The starting design is a 73-residue helical minibinder with no settled way of sitting on its target, a DUF4174 domain-containing protein from Rhodobacterales. Nothing here is measured in a lab: every structure and outcome is a computed prediction.

The target reads: MPALACATTMATGPAMSDDGLFRELDADGGALEALQWRSRPVLVFTDDPANAAYRAQLAMLRETRSGLEERDIIVFRDTGPGGSLRARLQVEAFTLVLIGKDGGVKLRADHPVAPESLFSTIDRMPMRQREMSGE

The binder starts as: PATEEQMDGLLREFIRFVKKHKLPVSSKELISMLKEIAEAMNKSGANFEAILKSIKDKRLLRYLRAFGKELNA

This is the structural model for those sequences.
């Protein structure tokens, strides 16, 4: 019976507690694997939540929600401590990584990236161009 | 020092102010301004007048003063 419960139940998991567009990155990266071929993860790493570049990057991205949604972007925040994913991506300080729907790294920067630059990178991809044509 | 929520809130409202008034600021310039605001908030906390005293970029200071006047409306 709990059964019917829950037409109104909000997503309750910590990884999904935000609005779905901005999530915390799991230490093992399991959420990224589940998103392959569906979404383009943008990973934003810092060692300090108060880091100015990190906060500025997120503030800019939050104000471009429609552009993020249109391109199937999900933003993942990671404030450490790191694990093997950070080592593989060579994360030492503030880092932004764009992962394509195929799971490959498409952009890596050690400085904030303007959302327009991020969008332009995606919009040049053949899969993205086909997506825009099918609209 | 300012909390993450206070910092995020101020940055959000400043971005919206820049867009609302179509200020002549490129995205790269805006990111730099946001970094300076965040650095000021890390030093000075969330008090707006204290933040202004920490701002070195004169263009940003001019924009923040205008922004502050609009907040009081």
């Amino acid at each position: 019976m709990p059964a019917l419960a829950c037409a109104t139940t909000m997503a309750t998991g910590p990884a999904m507690s935000d609005d779905g567009l901005f999530r915390e990155l799991d230490a093992d990266g399991g959420a990224l694997e589940a998103l392959q071929w569906r979404s383009r993860p943008v990973l934003v790493f810092t060692d300090d939540p108060a880091n100015a570049a990190y906060r500025a990057q997120l503030a800019m991205l939050r104000e471009t929600r429609s552009g993020l949604e249109e391109r199937d972007i999900i933003v993942f925040r990671d404030t450490g401590p790191g694990g093997s994913l950070r080592a593989r991506l060579q994360v030492e300080a503030f880092t932004l990584v764009l992962i394509g729907k195929d799971g490959g790294v498409k952009l890596r920067a050690d400085h904030p990236v303007a959302p327009e630059s991020l969008f332009s990178t995606i919009d040049r991809m053949p899969m993205r161009q086909r997506e825009m044509s099918g609209e | 020092p300012a909390t993450e929520e206070q910092m995020d809130g101020l940055l959000r409202e400043f971005i919206r102010f820049v867009k609302k008034h179509k200020l002549p600021v490129s995205s790269k310039e805006l990111i730099s301004m946001l970094k300076e605001i965040a650095e000021a908030m890390n030093k000075s906390g969330a008090n707006f007048e204290a933040i202004l005293k920490s701002i070195k970029d004169k263009r940003l200071l001019r924009y923040l003063r205008a922004f502050g006047k609009e907040l009081n409306a």

Each trial alters the best design so far, which I call the parent, and a variant takes its place only by improving on it.

The first trial is D8H, in the binder's first helix, and the variant is predicted to bind more loosely than the parent. The change trades a negative charge for a bulkier, mostly neutral ring. Neither design is placed reliably on the target, so no contact explains the drop, and D8 stays.

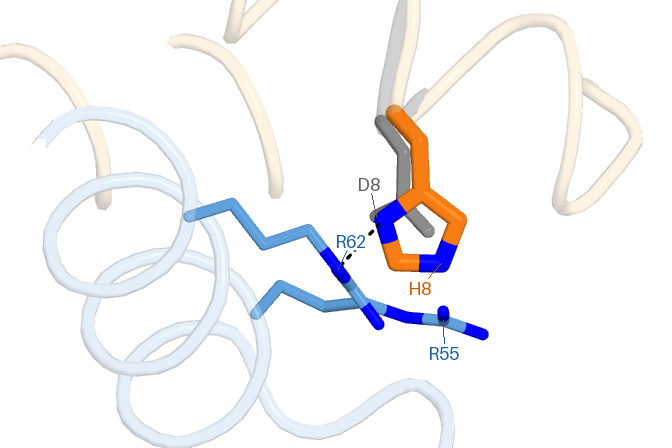
D8H with the old binder laid onto the new pose, showing the old side chain in gray, the new one in orange and target R55 and R62 in blue. Dashes in these pictures mark polar contacts in a single prediction; the text goes by what most predictions agree on, which may be fewer bonds.

A38M, in the second helix, comes out worse than the parent in the prediction. Methionine needs much more room than alanine, but with the docking still uncertain I cannot say whether crowding is the cause. The alanine is kept.

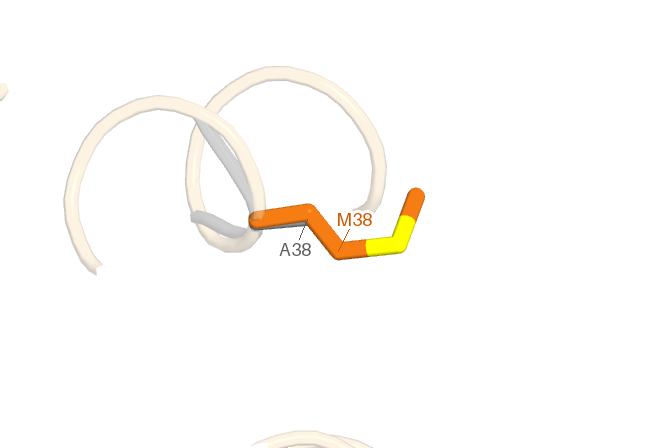
A38M with the old binder laid onto the new pose and no target residue near enough to draw.

With R12A and A38S together, the binder is expected to hold the target less strongly than the parent. The first helix loses a positive charge and the second acquires a small hydroxyl. There is again no dependable pose to interpret, nor any way to divide the blame, and both changes are dropped.

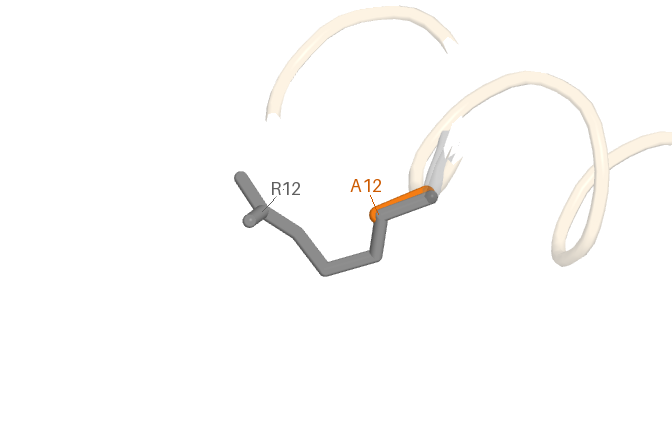
R12A with the old binder overlaid on the new pose and no target residue within drawing range.

Once S27W is made in the second helix, the modelled grip is looser than the parent's. A small polar side chain becomes the largest aromatic one, and the binder still finds no definite place on the target. No contacts are available to explain the result, and the starting design remains the parent.

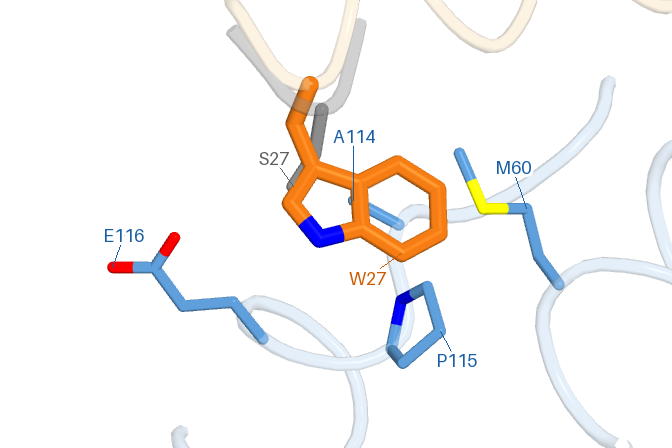
S27W on the binder, with target M60, A114, P115 and E116.

The variant combining E4I and K19R gains a great deal of predicted affinity. The binder now docks in a defined way, with its first helix touching the target at both ends: I4 rests against target P49, and R19 hydrogen bonds to the backbone of target E63. Isoleucine suits a proline ring better than a charged glutamate does, while arginine offers more reach and more hydrogen bond donors than lysine. Either or both could account for the gain, and both go into the new parent.

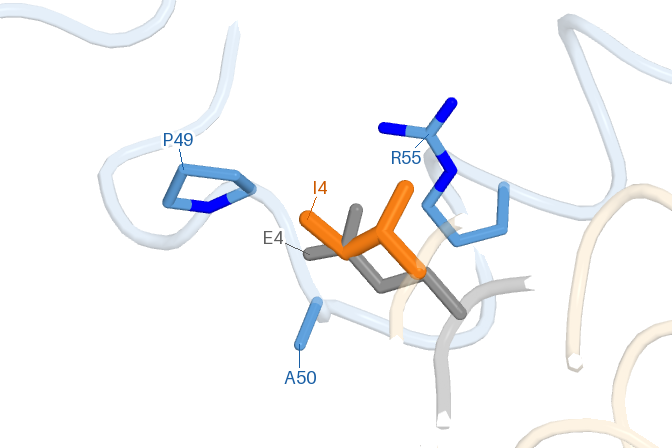
E4I on the binder, with target P49, A50 and R55.

R19N on this parent is predicted to bind far more loosely. Where the arginine bonded to the backbone of target E63, the asparagine has no contact I can trust, because the whole docking becomes uncertain again. Asparagine can donate hydrogen bonds too, but is probably too short to span this gap. I4 evidently cannot secure the pose with asparagine at 19, and R19 stays.

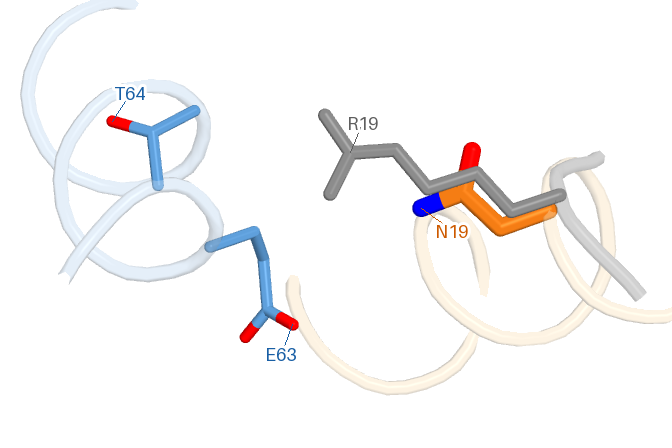
R19N on the binder, with target E63 and T64.

K35I, in the second helix, is computed to be better than the parent. The isoleucine lies against target A52 and A53, just as the lysine did, while nearby binder I31 leaves target A56 and Q57 and picks up A114. Those two alanines present only methyl side chains, so I infer that a compact hydrocarbon suits them better than a flexible chain whose charged tip needs water. I35 is carried forward.

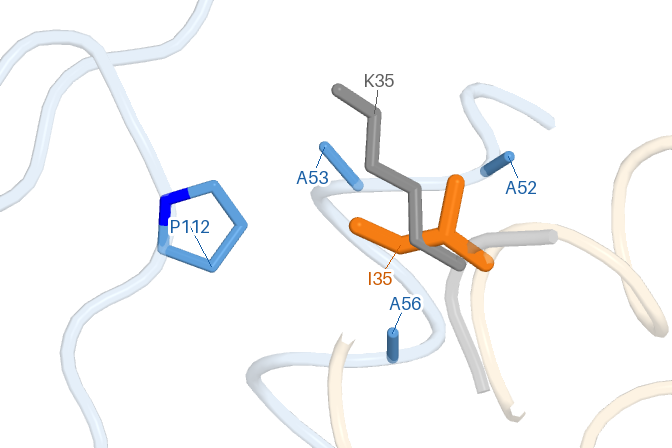
K35I on the binder, with target A52, A53, A56 and P112.

The F67M variant appears, in the prediction, to bind less strongly than the parent. This position is in the binder's fourth helix, and neither side chain makes lasting contact with the target, so the interface offers no explanation. The ring may help support the binder's own fold, though that is a guess. F67 is retained.

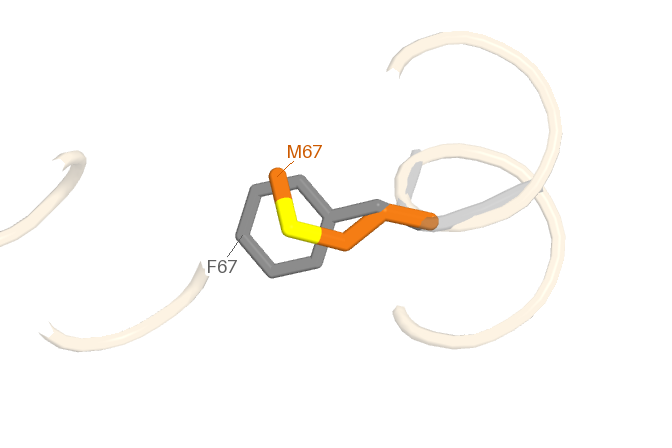
F67M on the binder, with no target residue close enough to appear.

With S27T, the binder is expected to grip far more loosely than the parent. The serine hydrogen bonds to target E116, whereas the threonine leans on target A114 instead, and the binder shifts on the surface. Threonine keeps the hydroxyl, so I suspect that its extra methyl is hard to accommodate in the parent's pose. The serine stays.

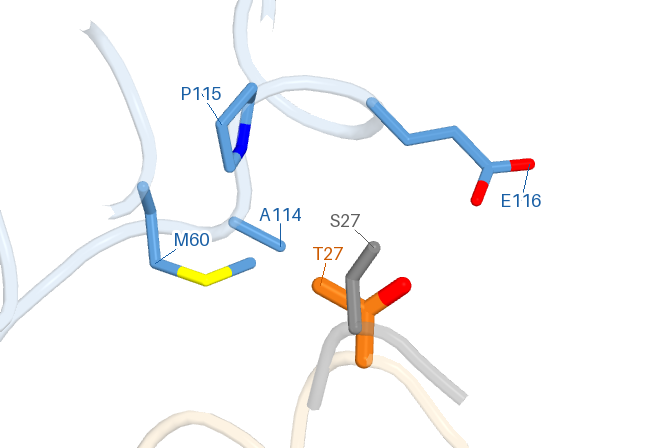
S27T on the binder, with target M60, A114, P115 and E116.

M7V, in the first helix, leaves predicted affinity about where it is. Valine sits against target R55 as methionine does, presumably along the arginine's hydrocarbon stretch. Binder I4 loses touch with target A50 and R55 at no evident cost, which suggests those contacts are dispensable. With no improvement, the parent keeps M7.

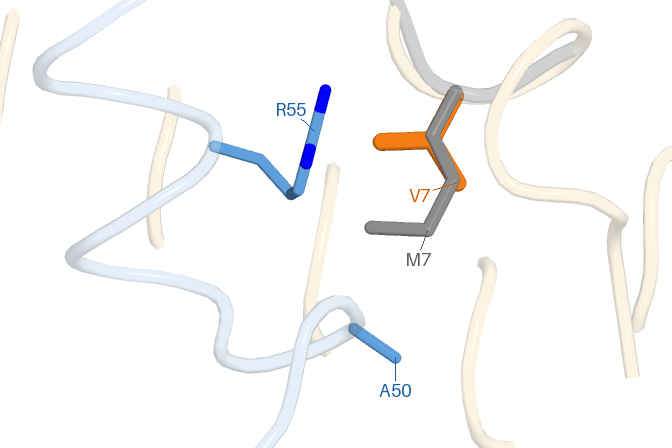
M7V on the binder, with target A50 and R55.

Pairing M7K with I35T gives a binder predicted to hold on much more loosely. At position 7, packing against target R55 gives way to a glancing touch on A50. At 35, threonine keeps target A52 but loses A53. A lysine may be unwelcome beside a positive arginine, and threonine offers the alanines less nonpolar surface, but this trial cannot separate the two effects. Neither change is kept.

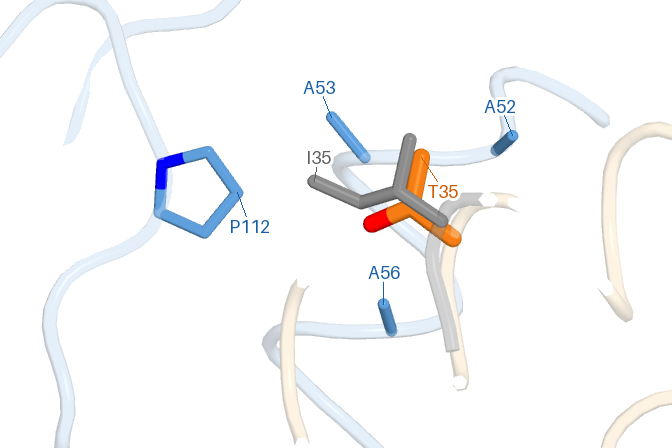
I35T on the binder, with target A52, A53, A56 and P112.

N42Y, further along the second helix, is computed to be far worse than the parent. The asparagine hydrogen bonds to the backbone of target A50, which the tyrosine only grazes. The first helix is affected too, as binder I4 parts from target A50 and binder M7 from target R55. The large ring probably cannot place its hydroxyl where the short amide sits, and may disturb the neighbouring packing. N42 stays.

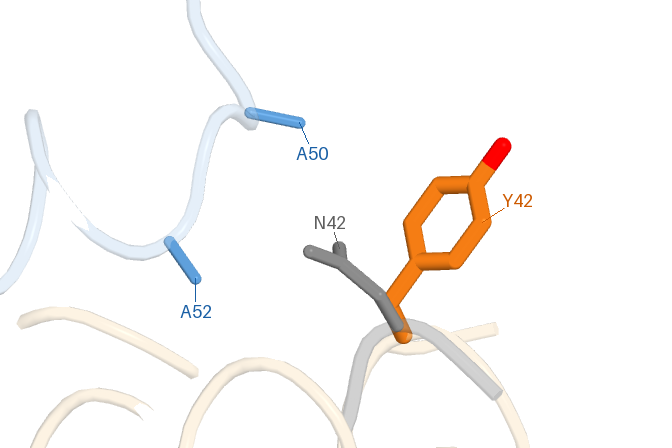
N42Y on the binder, with target A50 and A52.

The variant with T3S and S27T is modelled as binding less strongly than the parent. Binder position 3 is in a loop and has no persistent target contact either way. T27 this time retains the hydrogen bond to target E116 and packs against both A114 and E116, yet the pose shifts again. The surviving bond may be why the loss is milder than with S27T alone, though the contacts do not show how T3S would bring that about. Both changes are discarded.

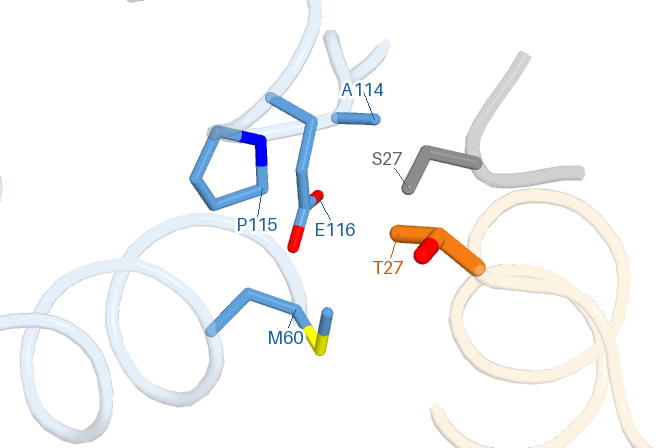
S27T in the double variant, with target M60, A114, P115 and E116.

Once N42E is made, the predicted grip is weaker than the parent's. The hydrogen bond to the backbone of target A50 goes, the new carboxylate lies close to the negative target D48, and binder I4 comes away from target R55. Repulsion probably contributes here, but tyrosine and glutamate share the loss of the backbone bond, which points to the asparagine's amide as the useful feature. The parent is unchanged.

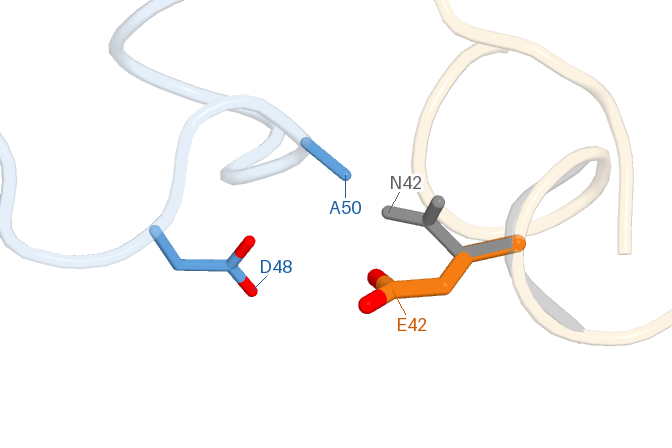
N42E with the old binder laid onto the new pose, beside target D48 and A50.

Together, L11I and I31R cost a great deal of predicted affinity. In the parent, L11 on the first helix lies against target R55 and A59, and I31 on the second nestles among target M60, P112 and A114. The variant no longer docks in any reliable way. Putting a charged arginine into that nonpolar patch is a natural suspect, but the altered branching at 11 could also matter. Neither change goes forward.

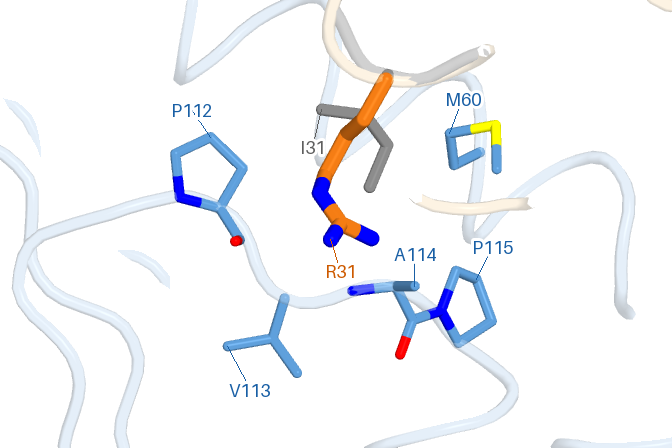
I31R with the variant laid onto the parent's pose, beside target M60, P112, V113, A114 and P115.

L34V, in the second helix, is predicted to bind more tightly than the parent. Leucine touches target A56 and M60, while valine reaches only A56, and the neighbours rearrange. Binder I31 adds target Q57, binder I35 gives up target A52 and gains A56 and P112, and binder I4 releases target A50 and R55. My reading is that the shorter side chain lets the helix settle so that the isoleucines on either side fit better. V34 is kept.

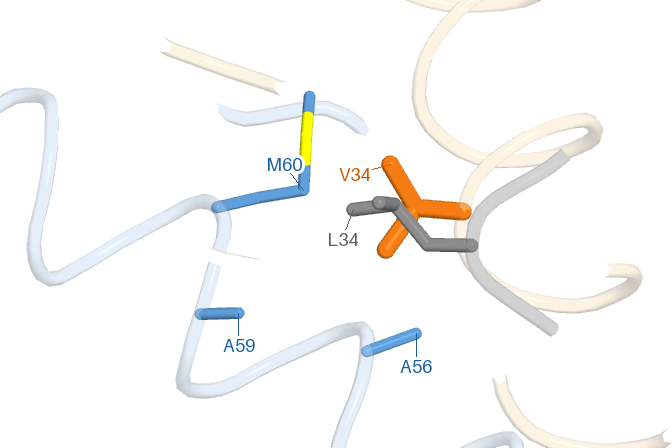
L34V on the binder, with target A56, A59 and M60.

That makes the best design the one carrying E4I, K19R, L34V and K35I. It is predicted to bind far better than the start, and its interface is modelled with confidence.

Its sequence is: PATIEQMDGLLREFIRFVRKHKLPVSSKELISMVIEIAEAMNKSGANFEAILKSIKDKRLLRYLRAFGKELNA

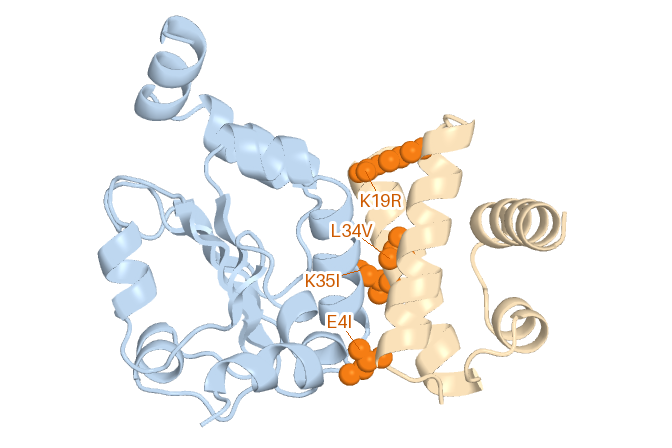
The whole final complex, with the target in pale blue, the binder in pale orange and the side chains that differ from the start as orange spheres.

What the predictions favor on this target is a pair of helices laying medium-sized aliphatic side chains over a surface rich in alanine. From the binder's first helix, I4 meets target P49, M7 and L11 meet R55, and L11 and I15 between them cover A59 and M60. From the second, L30 and I31 meet target M60, with I31 also reaching Q57, P112 and A114, while V34 and I35 share target A56, and A38 and E39 rest on target A52. Fit seems to count for more than bulk: valine is preferred to leucine at 34, isoleucine to lysine at 35, and position 7 accepts either methionine or valine.

Around that core, the predictions favor polar side chains of particular length and shape: arginine at 19 for the backbone of target E63, serine at 27 for target E116, and asparagine at 42 for the backbone of target A50. Binder D8 also forms salt bridges with target R55 and R62, and binder R16 with target E63, although neither is tested in a securely docked parent.

They argue against shortening 19 to asparagine, branching at 27, a large ring or a negative charge at 42, and exchanging the binder's F67 for methionine. With less certainty, because those changes come in pairs, they also advise keeping positive charge away from 7 and 31, and keeping 35 nonpolar.